# Tuning a helical minibinder against a fatty-acid-binding-protein domain

The surface covered by this binder is small and mostly greasy. Its core is a helical stretch of the target, rich in alanine and carrying a phenylalanine, a leucine, a valine and one lysine. Neighbouring loops add two serines, another alanine and an isoleucine. A binder here needs hydrophobic side chains of the right size, plus a few polar ones where the lysine and serines sit.

The target is a cytosolic fatty-acid binding proteins domain-containing protein from the flatworm Macrostomum lignano. Proteins of this family are small carriers of fatty acids and other lipids inside cells.

Target sequence: MSTFEGKWQMTSSENFDAYMKALGTSFLVRKAAAAATPVQDIRCHGNGRYTIVTITSIKTIELNFTLDEEFDETTADGRQAKSVVTMAAPGKLVHQQRGQPEVIITRQLEPDGQGFVMTLECKGVTCVRRYKRM

The binder is a minibinder built from three helices, of which the second and third face the target.

Starting design: DKEIEKYIEIVREFVEEAEELAKELEDNEEAHEELIKLERDAKEFLEMIEKMNEKAKEEGDEEQREKILEILKEVAEELREILEKFKKLLQ

In silico complex, binder last:
């Protein structure tokens, strides 16, 4: 049975600049952020509890949450959000950041369990980032 | 390495220029506010770039350092063009 547990390296990124523009990110910050090469370290603790650590050359961000329970989040771009993560389908995590602007992040495991597709959506603009198991 | 530091300093000088122009255009509220934001965003950019460069040096990541240099060159040119446009408002 495939899970999100483990370390994952980003291998592709599509439309990230347009997504960051939708967030209101300045061209200066977008230029620097586009060069980041994230790794996600995902820990599944059981009972719906997760830790997702996103590691880049610029910063490391740790999220701790329980599925279906609202939590306070300072997003990577600095927004304060009330967030919730749900398991919408087997192998599909949906992360809602209820802030200004609102963002929906989806992580979908690939069928072989060796990768996942991460989508980031803001104001109708969708960025797709693909990760492979390390 | 010396080339990355050269362009960091060039961008830092543009940040200082943006601060000076914001003072000179204080009576133009829109230009003043845009220049203050530009200054703030450029300072944030420099902090990000410096962290990225430090990590790339520690890891011996030459590809990342080349990418950082390309970004610095692009940002320096774009800032130069933006600031020239604001300078024309002083005429």

In the starting model, helix 2 of the binder supplied Phe45, Met48 and Met52, which lay against target residues including Leu28, Val29, Ala32, Ala35 and Ile58. Asp41 sat by target Ser26 and Leu28, and Lys55 by target Ser57. From helix 3, Glu74 formed a salt bridge with target Lys31, Val75 covered target Leu28 and Lys31, and Glu78 and Ile82 touched target Phe27. Gln64 hydrogen-bonded to the backbone of target Ala35.

Structures and binding outcomes alike were computed, not measured, so every effect described here is a prediction. Each mutant was compared with the incumbent, the best design up to that point, and replaced it only if it was predicted to bind better.

## D41E/L79Q

This mutant lengthened an acidic side chain on helix 2 (D41E) and exchanged a hydrophobic one for a polar one on helix 3 (L79Q). Predicted affinity fell far below that of the starting design, which stayed the incumbent.

Asp41 had touched target Ser26 and Leu28; Glu41 kept only the serine. Leu79 had rested against target Leu28, where Gln79 made just marginal contact. Elsewhere, Lys67 lost target Ala35, Val75 lost target Lys31 and Ile82 lost target Phe27. Weaker hydrophobic cover of Leu28 is a plausible reason for the fall, but the two substitutions were made together, so neither can be blamed alone.

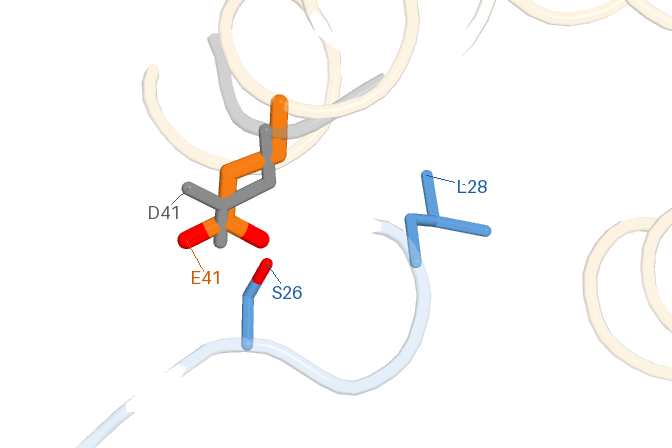
Close-up of D41E, with the old side chain in gray, the new one in orange and target residues Ser26 and Leu28 in blue. The close-ups each come from a single predicted structure, whose polar contacts are dashed; the text counts only contacts that most of the models share.

## K55Q/E78Y

Here a positive charge near the end of helix 2 became a neutral polar group (K55Q), and an acidic residue on helix 3 became an aromatic one (E78Y). The mutant was a better predicted binder than the starting design, and both substitutions were carried forward in the new incumbent.

Gln55 stayed against target Ser57, as Lys55 had. Glu78 had touched only target Phe27, whereas Tyr78 reached both Phe27 and Leu28. Some neighbours gave up contacts: Met52 with target Ser57, Leu79 with target Leu28, and Ile82 with target Phe27. An aromatic ring probably suits two hydrophobic target residues better than a carboxylate does. Even so, the gain belongs to the pair, since neither substitution was tried without the other.

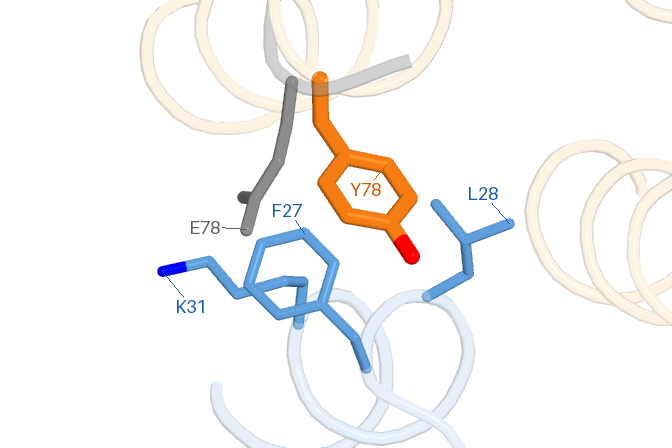
Close-up of E78Y beside target residues Phe27, Leu28 and Lys31.

## K67R

The next substitution, K67R, exchanged one positively charged side chain on helix 3 for another. Predicted affinity was essentially unchanged, and the incumbent kept Lys67.

Lysine and arginine both lay against target Ala35, a small hydrophobic residue near the end of the target's helical stretch. The swap preserved the charge and the contact alike, which probably accounts for the flat result.

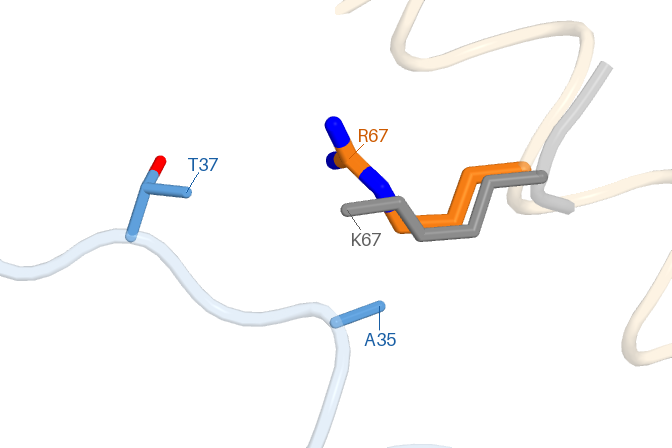
Close-up of K67R near target residues Ala35 and Thr37.

## M52L

M52L replaced a long, flexible hydrophobic side chain on helix 2 with a branched one. The mutant was predicted to bind better than the incumbent and took its place, so Leu52 joined Gln55 and Tyr78.

Met52 had touched target Ala32, Ala35 and Ile58. Leu52 kept Ala35 and Ile58 but exchanged Ala32 for Ala36, shifting its contacts toward the loop. Nearby, Gln55 gained a hydrogen bond to target Ser57, while Ile49 lost its contact with target Ala32. Leucine remains hydrophobic, as this patch of alanines and isoleucine would seem to require, and its more compact shape may fit better. The contacts alone do not settle why it was preferred.

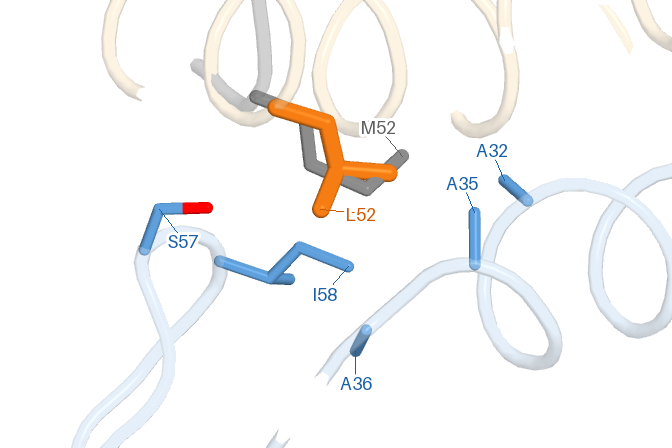
Close-up of M52L among target residues Ala32, Ala35, Ala36, Ser57 and Ile58.

## V75L

V75L made a hydrophobic side chain in the middle of the helix 3 interface slightly larger. Predicted affinity dropped by a large margin, and the incumbent retained Val75.

Val75 had covered target Leu28 and Lys31. Leu75 kept both and added target Phe27, so the contacts by themselves would have suggested a gain. One possible explanation is that the space here is tight and the larger side chain fits at a cost that a list of contacts does not show.

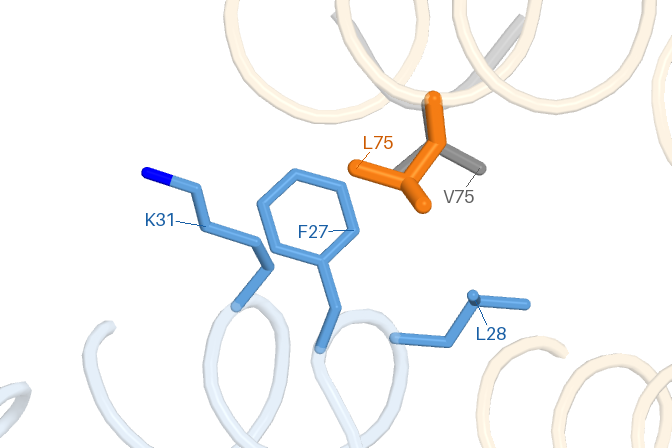
Close-up of V75L beside target residues Phe27, Leu28 and Lys31.

## E70R/V75L

The same valine-to-leucine change was tried again, now with a charge reversal on helix 3, E70R. This mutant, too, was a far poorer predicted binder than the incumbent, which did not change.

Neither Glu70 nor Arg70 had a lasting contact with the target. Leu75 touched target Phe27 and Leu28 but this time lost Lys31. V75L alone had already brought a large predicted loss, so it is the likelier source of this one. Arg70 clearly did not rescue the design, though its own effect was not isolated.

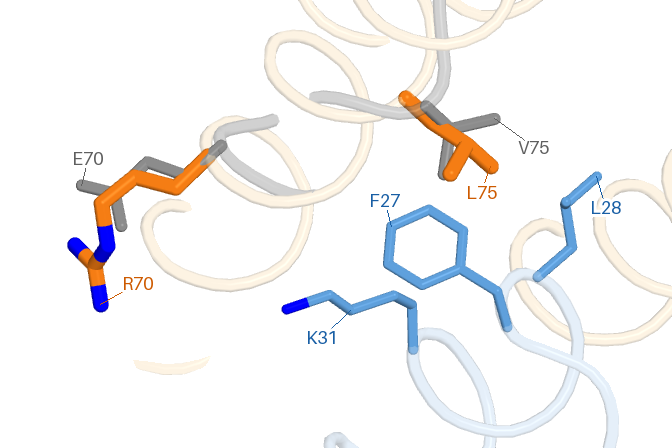
Close-up of V75L and E70R, with target residues Phe27, Leu28 and Lys31.

## L90A

L90A trimmed a large hydrophobic side chain to a small one near the end of helix 3. Predicted affinity held steady, and Leu90 stayed in the incumbent.

Neither leucine nor alanine met the target at this position. With no interface contact to lose, a neutral result is unsurprising.

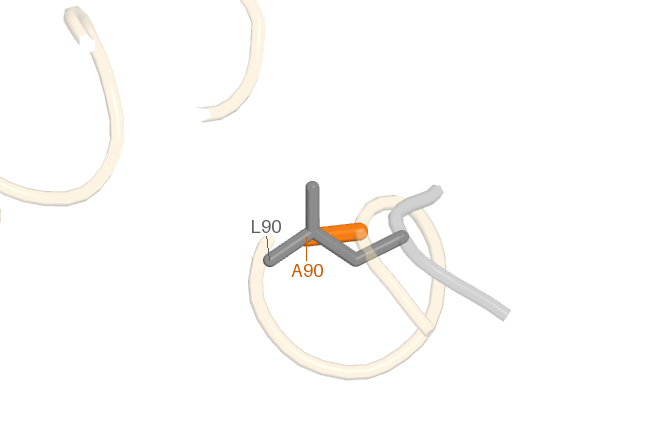
Close-up of L90A, where no target residue is close enough to be drawn.

## D27G

D27G removed a charged side chain from the loop between helices 1 and 2. The mutant was predicted to bind about as well as the incumbent, which was left as it was.

Asp27 had made no stable contact with the target, and Gly27, which has no side chain beyond a hydrogen, made none either. The likely reading is that this loop lies outside the working interface.

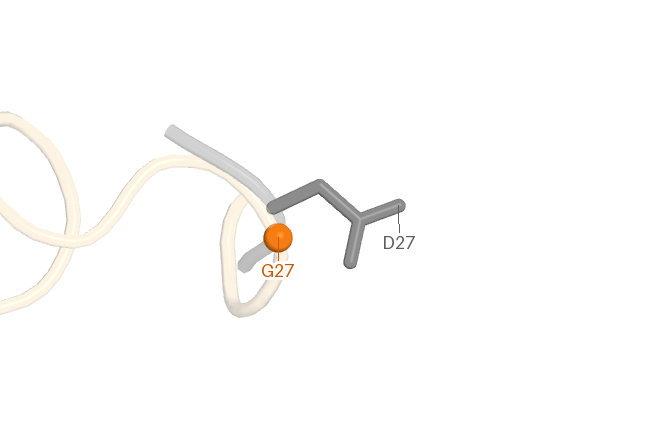
Close-up of D27G, where no target residue is close enough to be drawn.

## E59D/V75L

This mutant paired V75L with E59D, which shortened an acidic side chain near the end of helix 2. Its predicted affinity was much lower than the incumbent's, so neither substitution was kept.

Residue 59 did not engage the target in either form. Leu75 again touched target Phe27, Leu28 and Lys31, while Gln55 lost its hydrogen bond to target Ser57. The lost bond may have contributed, but V75L had failed by a large margin on its own, and its extra bulk remains the simplest suspect.

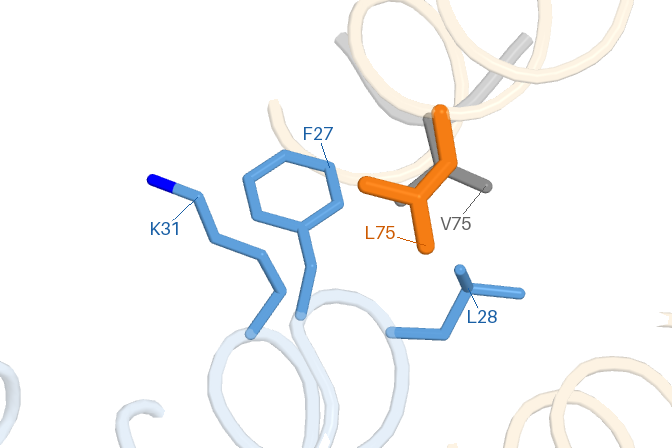
Close-up of V75L beside target residues Phe27, Leu28 and Lys31.

## I8M/L89I

Two hydrophobic swaps came next: I8M on helix 1 and L89I near the end of helix 3. Predicted affinity did not shift appreciably, and the incumbent kept Ile8 and Leu89.

None of these side chains, old or new, contacted the target. Ile49 on helix 2 regained a contact with target Ala32, with no visible benefit. Both swaps kept the positions hydrophobic, which probably left the binder's own packing largely intact.

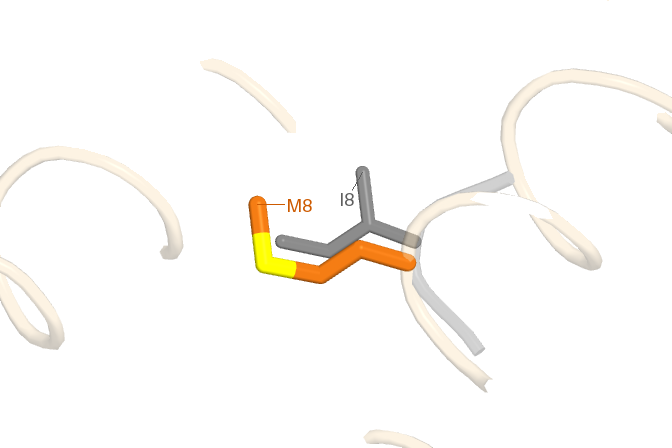
Close-up of I8M, where no target residue is close enough to be drawn.

## F45M

F45M replaced an aromatic side chain at the centre of helix 2 with a long, flexible hydrophobic one. The mutant was on a par with the incumbent in predicted binding, and Phe45 was retained.

Phe45 had covered target Leu28 and Ala32; Met45 kept only Leu28. Ile49 picked up target Ala32, which may have offset that loss. Methionine is also large and hydrophobic, so it could plausibly stand in for the ring.

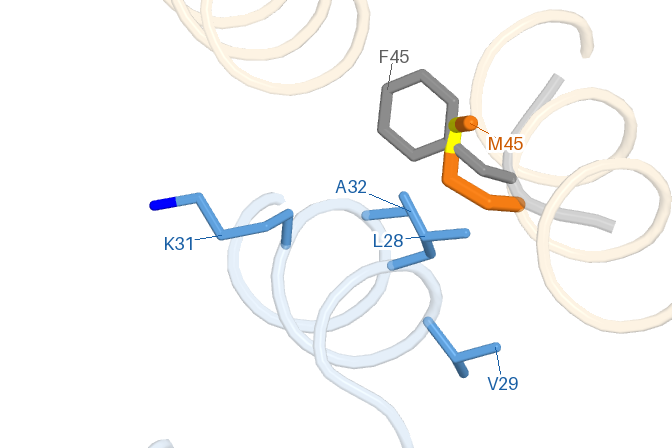
Close-up of F45M among target residues Leu28, Val29, Lys31 and Ala32.

## D41N

D41N removed the negative charge from residue 41 on helix 2 while nearly preserving its size. No clear change in predicted affinity followed, and the incumbent kept Asp41.

In the incumbent, Asp41 hydrogen-bonded to target Ser26 and lay against target Leu28. Asn41 still touched both residues, but the hydrogen bond was no longer present. Similar size and lasting polarity may explain why the swap was tolerated, and the result suggests that a full charge is not essential here.

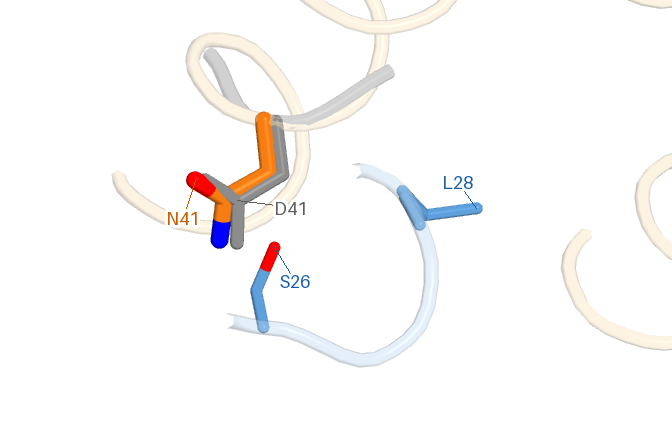
Close-up of D41N beside target residues Ser26 and Leu28.

## E74D

E74D shortened the acidic side chain that faces the target's lysine from helix 3. Predicted affinity stayed about level, so Glu74 remained in place.

Glutamate and aspartate both formed a salt bridge with target Lys31. The negative charge opposite a positive one was preserved, and that probably explains the tolerance.

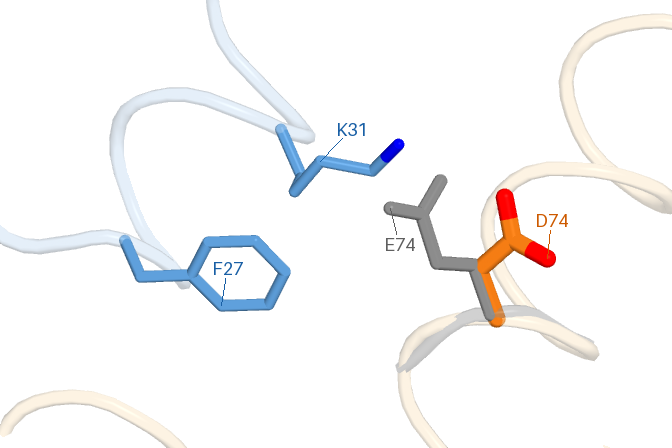
Close-up of E74D near target residues Phe27 and Lys31.

## F45V

F45V returned to the centre of helix 2, this time replacing the aromatic ring with a small branched side chain. The mutant was predicted to bind far worse than the incumbent, which again kept Phe45.

Val45 still touched target Leu28 and Ala32, so the loss does not show in the residue's own list of partners. Asp41 gained target Val29, while Val75 lost target Lys31. Size offers a reasonable inference: valine fills much less space than phenylalanine, whereas the larger methionine had been tolerated here.

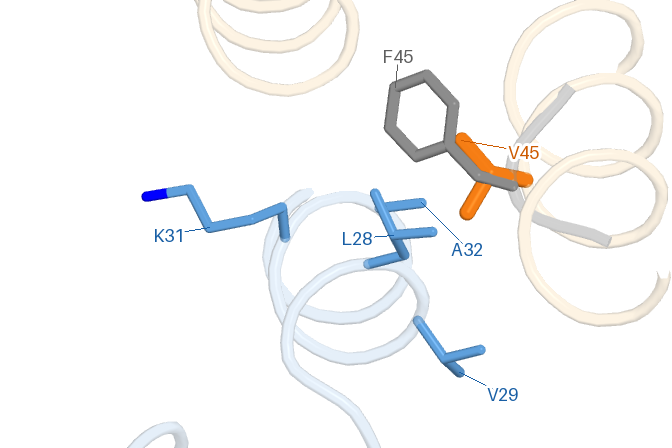
Close-up of F45V among target residues Leu28, Val29, Lys31 and Ala32.

## E19K/E33R

This mutant reversed two charges, with E19K on helix 1 and E33R toward the start of helix 2. Its predicted affinity matched the incumbent's closely, and both glutamates stayed.

Neither position contacted the target before or after. Their distance from the interface probably explains why even a reversal of charge made so little difference.

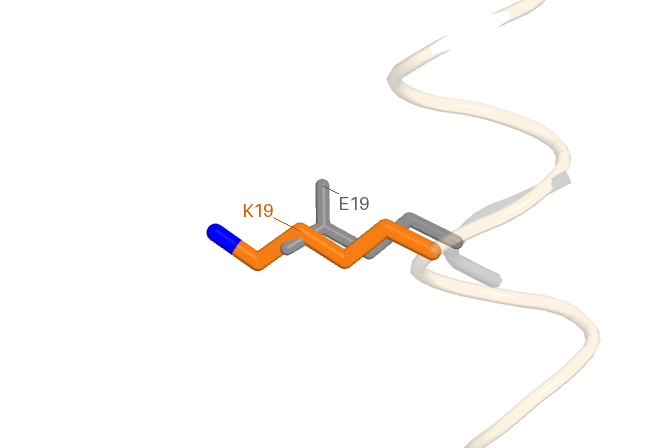
Close-up of E19K, where no target residue is close enough to be drawn.

## L38M

L38M exchanged one hydrophobic side chain for another on helix 2, at the edge of the interface. Predicted affinity was again roughly the same, and the incumbent kept Leu38.

Both leucine and methionine made only slight contact with target Leu28. A like-for-like swap at such a peripheral spot had little to gain or lose.

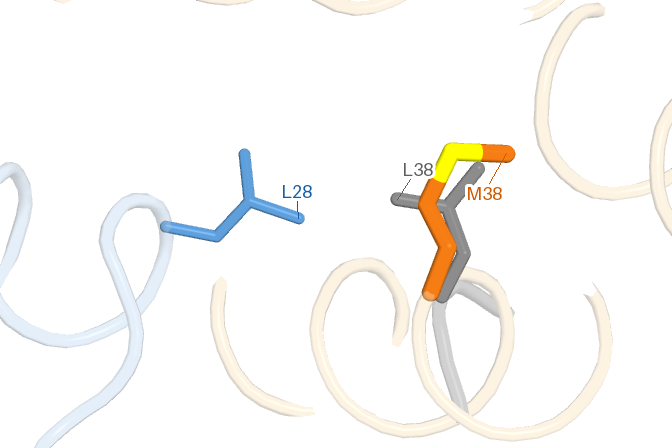
Close-up of L38M beside target residue Leu28.

## L52F

L52F enlarged residue 52 on helix 2 from a branched hydrophobic side chain to an aromatic one. The mutant was a poorer predicted binder than the incumbent, and Leu52 was kept.

Phe52 still touched target Ala35, Ala36 and Ile58, but its surroundings rearranged. Phe45 gained target Lys31, Ile71 gained target Ala34, and Lys67 exchanged its contact with Ala35 for a hydrogen bond to the backbone of Ala34. In return, Met48 lost target Val29, and Lys51 lost its hydrogen bond to the backbone of target Ile58. The ring was probably too bulky for this site, at the expense of useful neighbouring contacts.

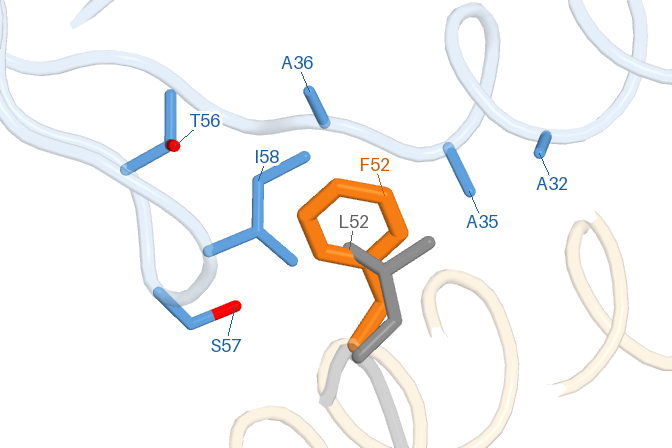
Close-up of L52F among target residues Ala32, Ala35, Ala36, Thr56, Ser57 and Ile58.

## The best design

The overall best was the starting design with K55Q, E78Y and M52L. Its predicted affinity was far higher than that of the start, and its modelled interface was confident.

Final design: DKEIEKYIEIVREFVEEAEELAKELEDNEEAHEELIKLERDAKEFLEMIEKLNEQAKEEGDEEQREKILEILKEVAEYLREILEKFKKLLQ

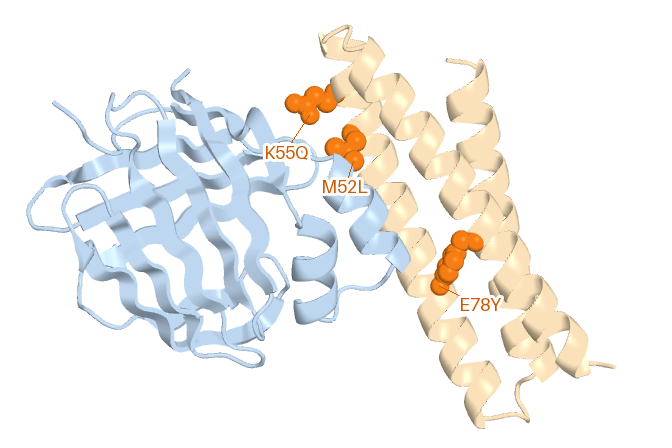
The whole final complex, with the target in pale blue, the binder in pale orange and the side chains that differ from the start as orange spheres.

## What this target wants from a binder

The predictions favor a hydrophobic core on helix 2, matched in size to the target's alanine-rich helix. Position 45 calls for a large hydrophobic side chain: phenylalanine and methionine were comparable, while valine fell far behind. Position 52 favors leucine over methionine, and phenylalanine was worse than leucine. Met48 also sits in this core, but it was never varied.

On helix 3, position 75 favors valine. Leucine did much worse every time, even when it touched more of the target, so added contact is no guarantee of a better fit. Tyrosine at 78 suits the hydrophobic pair Phe27 and Leu28, although its benefit was never separated from that of Gln55, which sits by target Ser57.

Polar groups matter at the edges. An acidic residue at 74 can pair with target Lys31, and either length served; an uncharged one was not tested. At 41, aspartate and asparagine were equivalent, while glutamate appeared only in a poor pair with L79Q, so caution is warranted there. Either positive residue worked at 67.

The predictions therefore advise against undersized side chains at 45, oversized ones at 52 and 75, and effort spent on positions far from the target, where changes mostly made no difference.